User: How can a minibinder grip a site where greasy side chains lie among polar groups and charged lysines? The target is the transcriptional repressor MprA from Blautia.

Target sequence: MQNVKDENVMRLLKKLNLAMESLGNAMMVKHGMSAAQCNVLGYLTDHEEQNICARDLHISLGLSKANVSSLLKKLKNGGYIDFMPDPSDERLKHICLTERADELKDEIEQGFNNLEGCMYQGFTEGEKLLLSELLGRMLSNLKQ

Starting binder: PNFIPPFETLATFRRAVEDRIRRLEGSDDNDDDDEAFIAAARRMLRIIKQSDNMDDFQRRFLQ

Co-folded model of the target and the binder:
């Protein structure tokens, strides 16, 4: 067990992720939506015109295929998404947002913006860019 | 800007949390994500009961 003063970056990343999930859960509880579901739905609203399928979520969000399947099932059962045959490849199904999801779009976006604003309080632009660069390198190293 | 759950009062927040727990506990097919959410919601309730208002909740919740 690490001392708080000696806590390494891996433990800090885990704590940060848990804190973000806790805040997301509290923010979206009135809609019956977990932070994980909100994160997927937020991604879908950001990429609405790109015919996103489950494989795109696996690749882009770093979620296991089983995790993607579970979250998509919950979003469909909640009335936030549907599956439609892809016009360019009928063997693929892309994810469509429903009107219910559109009604939440601004609230989800505002929630992410508020969280980000809190997390970067006191940061310079240089610090934000460096952090993004360093995290990206860590991810790239793990994908070797 | 500071993060605050989007509820005007603790009473409305508490109701929303209790309703969500009730719905999940009545389900037969909960997975690990659902169980984690139930645990998170119960923690929310404990902290709500200790809190005077939404700002107080947020300060306690983030400790």
């Amino acid at each position: 067990m690490q001392n708080v003063k000696d806590e390494n970056v891996m433990r800090l990343l885990k704590k940060l992720n848990l804190a973000m999930e806790s805040l997301g859960n509290a923010m979206m509880v009135k809609h019956g939506m977990s932070a994980a579901q909100c994160n997927v739905l937020g991604y879908l609203t950001d990429h609405e015109e790109q015919n996103i399928c489950a494989r795109d979520l696996h690749i882009s969000l770093g979620l296991s295929k089983a995790n993607v399947s579970s979250l998509l099932k919950k979003l469909k059962n909640g009335g936030y998404i549907d599956f439609m045959p892809d016009p360019s490849d009928e063997r693929l199904k892309h994810i469509c947002l429903t009107e219910r999801a559109d009604e939440l779009k601004d609230e989800i976006e505002q929630g992410f913006n508020n969280l980000e604003g809190c997390m970067y309080q006191g940061f310079t632009e240089g610090e934000k860019l460096l952090l993004s660069e360093l995290l990206g390198r860590m991810l790239s190293n793990l994908k070797q | 800007p500071n993060f605050i759950p989007p509820f005007e009062t603790l009473a409305t927040f508490r109701r929303a949390v209790e309703d969500r727990i009730r719905r999940l506990e009545g389900s037969d097919d909960n997975d690990d994500d659902d169980e984690a959410f139930i645990a998170a919601a119960r923690r929310m309730l404990r902290i709500i009961k200790q809190s005077d208002n939404m700002d107080d909740f947020q300060r306690r919740f983030l400790q």

Reply: It has to cover nonpolar surface while giving polar groups partners. All structures and binding outcomes here are predicted from models rather than measured. Initially, binder F37 lies against target N25, V29 and S34, binder F61 covers target S22, L23 and A26, and binder D31, D33 and D34 pair with target K74. Each mutant is compared with the parent, the best design so far.

User: What does A16Y do?

Reply: A16Y is predicted to bind more tightly and becomes the parent. In helix 1, tyrosine meets target K30 as alanine did, perhaps covering more of the lysine's hydrocarbon stem. Binder I4 also gains contact with target L23 and M27.

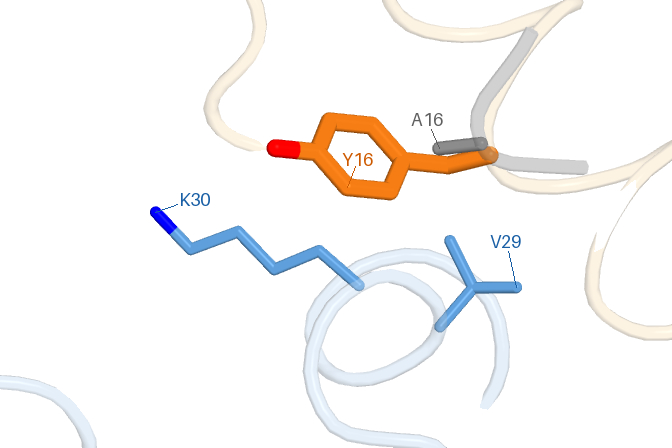
A16Y beside target V29 and K30, with the old side chain gray, the new one orange and target residues blue. Throughout, dashed lines are the polar contacts of just the one model drawn; the description keeps to bonds found in a majority of the models.

User: And F3T+F61T?

Reply: This mutant is expected to be a much weaker binder, and no reliable complex emerges. Loop residue F3 has no steady contact in the parent, whereas F61 in helix 3 covers target S22, L23 and A26. Losing that ring is the likelier cause, though neither substitution is isolated.

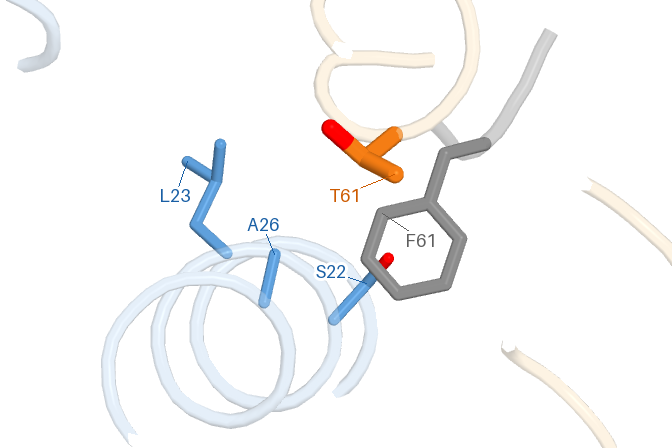
F61T beside target S22, L23 and A26.

User: What about P5F+F13N+R43T?

Reply: The predicted effect is strongly negative, leaving the binder's placement uncertain. In the parent, loop residue P5 touches target A26, F13 in helix 1 covers A26 and V29, and R43 in helix 2 grazes S22. Asparagine may suit that greasy patch poorly, but any of the three could contribute.

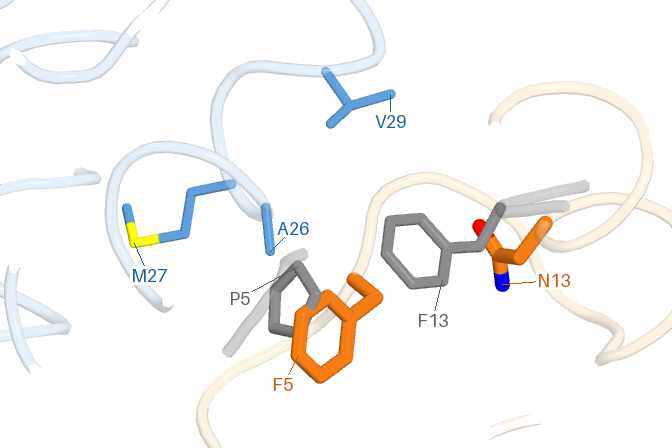
P5F+F13N near target A26, M27 and V29.

User: How does Y16W+R20Y+F37L fare?

Reply: It is predicted to bind far more weakly, with no dependable bound structure. The parent's Y16 touches target K30, its R20 hydrogen-bonds to the backbone of target G32, and its F37, in helix 2, covers target N25, V29 and S34. With all three changed, the cause is unresolved.

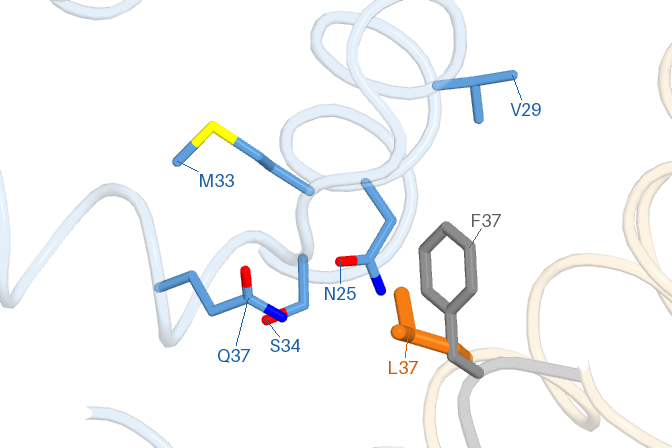
F37L among target N25, V29, M33 and S34.

User: What happens with N2S+D34K?

Reply: The pair is predicted to be highly deleterious, and its contacts cannot be reliably modelled. Loop residue N2 only brushes target N114, but D34 in helix 2 forms a salt bridge with target K74. Lysine there plausibly turns attraction into repulsion.

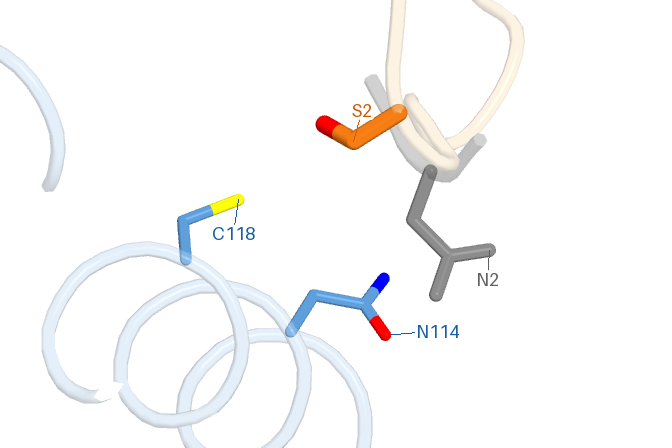
N2S, overlaid on the parent's pose, near target N114 and C118.

User: And I38L+A40S?

Reply: This mutant is expected to be a much stronger binder and is the new parent. Both positions lie in helix 2. Where alanine hardly reached target N25, S40 rests against it and forms a hydrogen bond, as suits a hydroxyl facing an amide. Binder D33 also gains a hydrogen bond to target S34. Position 38 has no steady contact either way, though L38 could help indirectly.

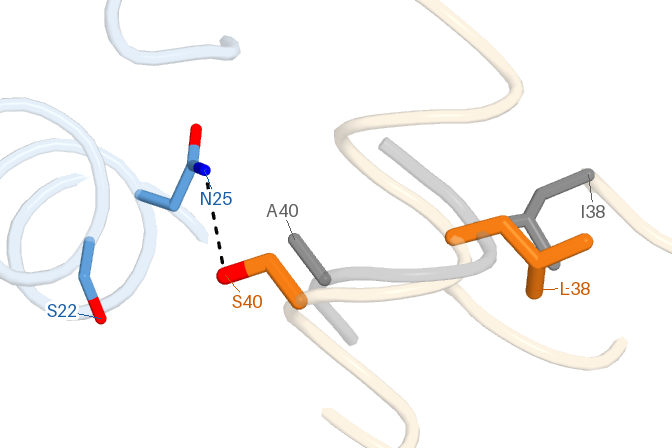
I38L+A40S with target S22 and N25.

User: What does F7E+D34Q+F37Y give?

Reply: Much weaker binding is predicted, without a trustworthy complex. The binder gives up the F7 ring beside target K30 and the D34 charge facing target K74, and adds a hydroxyl where F37 fits against target N25, V29 and G32 through S34. Their shares cannot be separated.

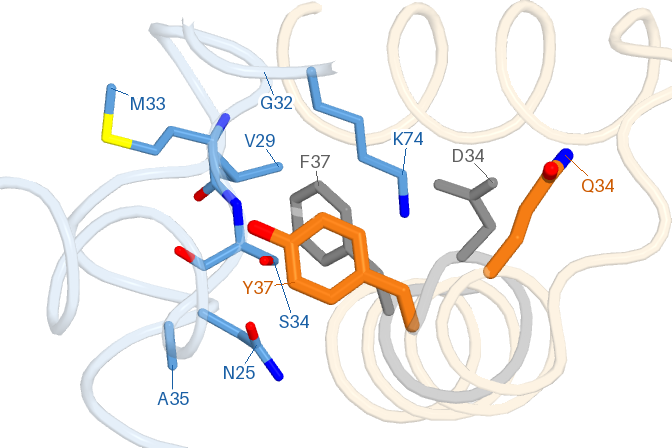
D34Q+F37Y, overlaid on the parent's pose, near target N25, V29, S34 and K74.

User: And F7E+Y16H+F37M?

Reply: This combination is predicted to be neutral, so the parent stays. E7 loses contact with target K30, while H16 keeps it. M37 still reaches target N25, V29 and S34, suggesting that a flexible nonpolar chain can stand in for the ring.

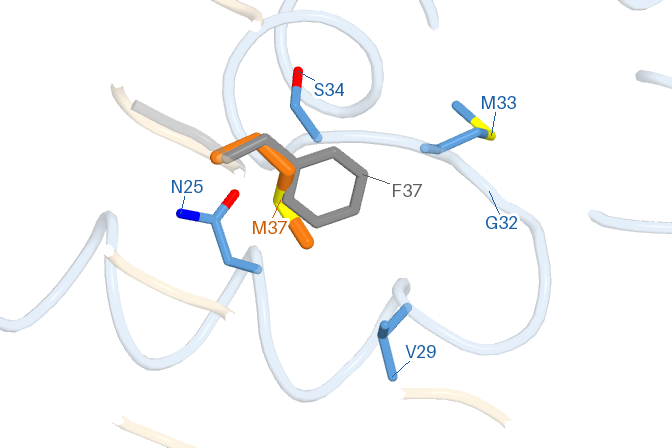
F37M among target N25, V29, G32, M33 and S34.

User: What about I4F+Y16P+R20F?

Reply: Predicted binding is about the same, and the parent is kept. Each new residue retains its predecessor's contacts: F4 with target A26, P16 with K30, and F20 with V29 and G32. These positions seem tolerant, although proline generally strains a helix.

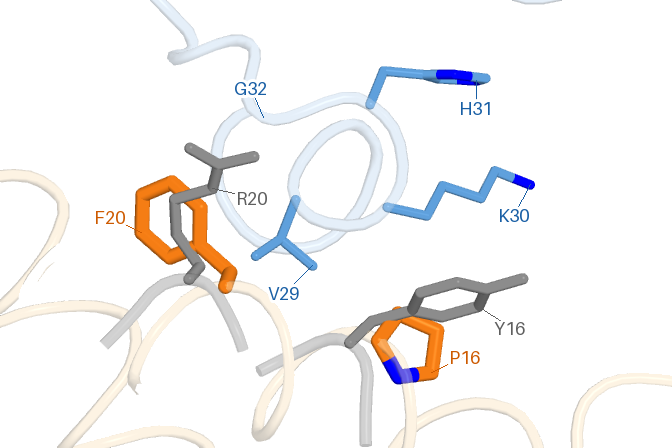
Y16P+R20F beside target V29, K30 and G32.

User: What does F37R do alone?

Reply: Its predicted effect is sharply negative, with no reliable placement on the target. Phenylalanine nestles against target N25, V29, G32, M33 and S34. Burying a charge there is probably costly.

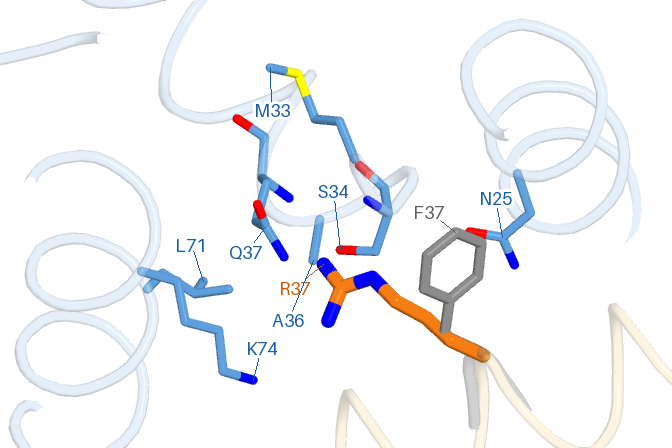
F37R, overlaid on the parent's pose, near target N25, M33, S34 and K74.

User: And I4V?

Reply: I4V is predicted to bind more weakly. Isoleucine in this loop touches target A26, whereas the shorter valine makes no steady contact. Reach may matter, and new contacts from binder P5 and F7 apparently do not compensate.

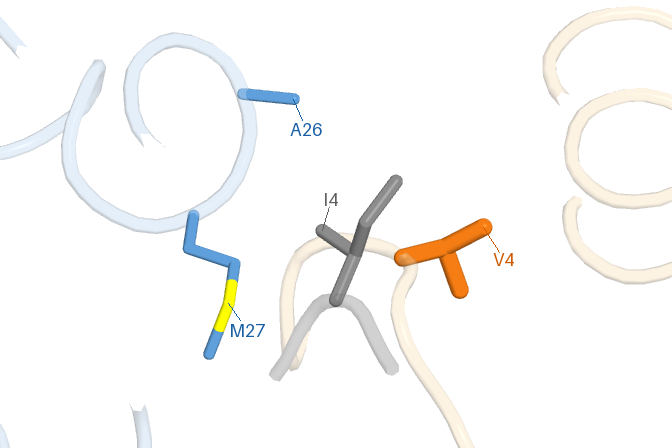
I4V near target A26 and M27.

User: How about R20T?

Reply: R20T is predicted to be beneficial and is carried forward. In helix 1, threonine keeps contact with target V29 but leaves G32, whose backbone now hydrogen-bonds to binder R23. Binder E8 also gains a salt bridge with target K30. The smaller side chain may let other residues settle into these pairings.

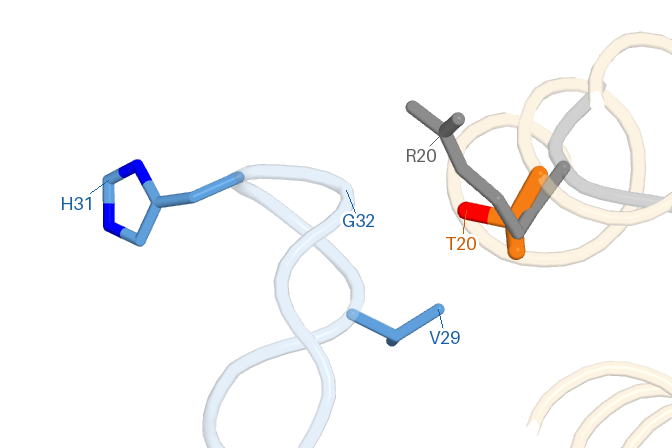
R20T beside target V29, H31 and G32.

User: What happens with F37S?

Reply: This mutant is expected to be a far weaker binder. Serine merely skims target S34, abandoning the ring's contacts with N25, V29, G32 and M33. Binder T20 also loses target V29. Position 37 appears to need nonpolar bulk.

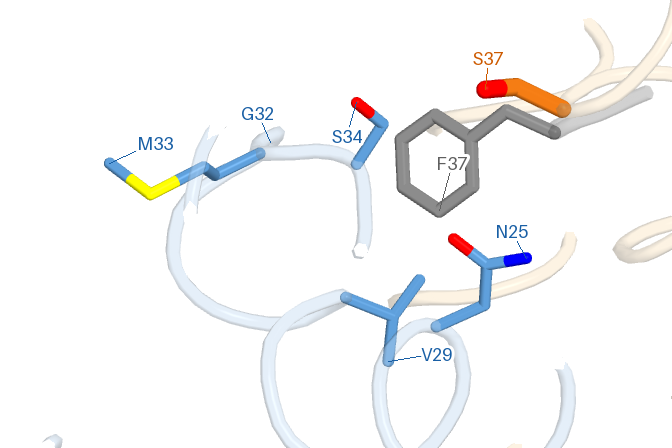
F37S with target N25, V29, G32, M33 and S34.

User: And E8Y+Y16L+F37H?

Reply: Together they are predicted to be strongly deleterious. Loop residue Y8 touches target K30 without the salt bridge, and L16 keeps target V29 and K30. H37 retains target N25, M33 and S34 but loses V29 and G32. The more polar ring is a plausible cause, as is the lost charge pair.

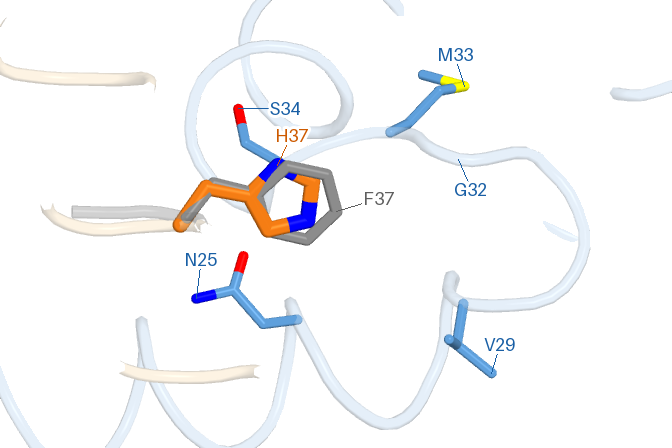
F37H with target N25, V29, G32, M33 and S34.

User: What does I4L+F7D+A36R do?

Reply: The predicted effect is positive, making this the parent. In helix 2, R36 forms a salt bridge with target E21, where alanine had no steady contact. L4 shifts from target A26 to M27, while D7 gives up a faint contact with target K30, and binder E8 loses its bridge there. The new charge pair may drive the gain, but it is not isolated.

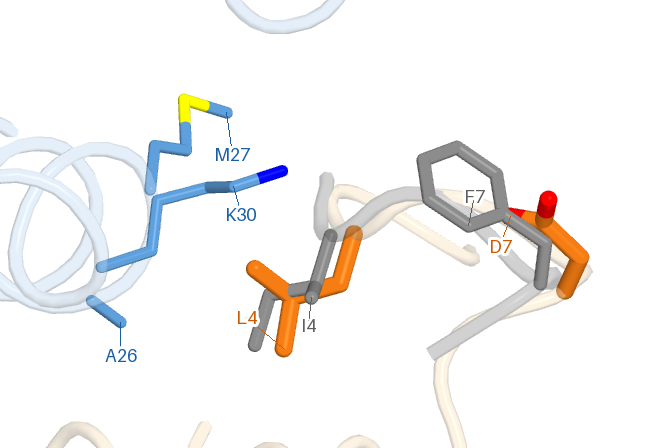
I4L+F7D near target A26, M27 and K30.

User: And D33E?

Reply: D33E is predicted to be neutral, so the parent stands. In helix 2, glutamate preserves the hydrogen bond to target S34 and the salt bridge with K74. Its added contacts with target A36 and L71 bring no evident benefit.

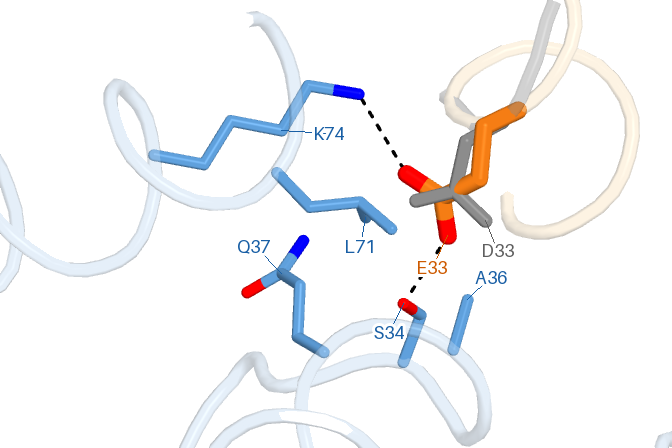
D33E among target S34, A36, L71 and K74.

User: Which design is best overall?

Reply: The one carrying I4L+F7D+A16Y+R20T+A36R+I38L+A40S, which has a confidently modelled interface and is predicted to bind far more tightly than the start.

Final sequence: PNFLPPDETLATFRRYVEDTIRRLEGSDDNDDDDERFLASARRMLRIIKQSDNMDDFQRRFLQ

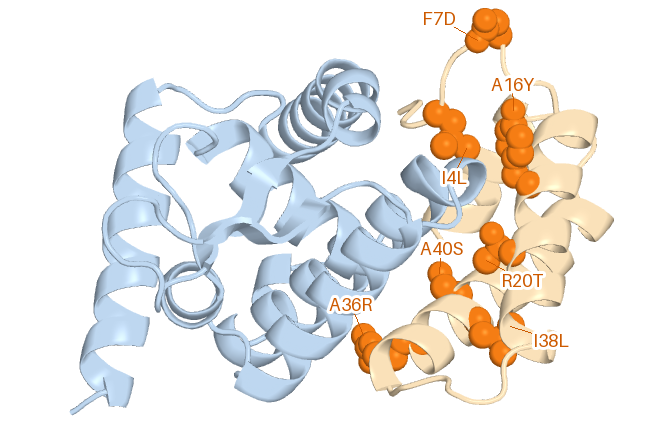
The final complex, with the target pale blue, the binder pale orange and side chains that differ from the start as orange spheres.

User: What does this target want from a binder?

Reply: The predictions favor a large nonpolar side chain at binder position 37, against target N25, V29 and G32 through S34: phenylalanine, or methionine in one combination. They also support keeping binder F13 and F61 over target V29, L23 and A26, though that evidence comes from combined substitutions. In helix 1, tyrosine is preferred to alanine at 16, and threonine to arginine at 20.

Around that core, the favored designs match polar partners: binder S40 with target N25, binder R36 with target E21, and acids at binder 31, 33 and 34 with target K74. The predictions argue against charged or small polar residues at 37, valine at 4 and, less certainly, removing or reversing the charge at 34.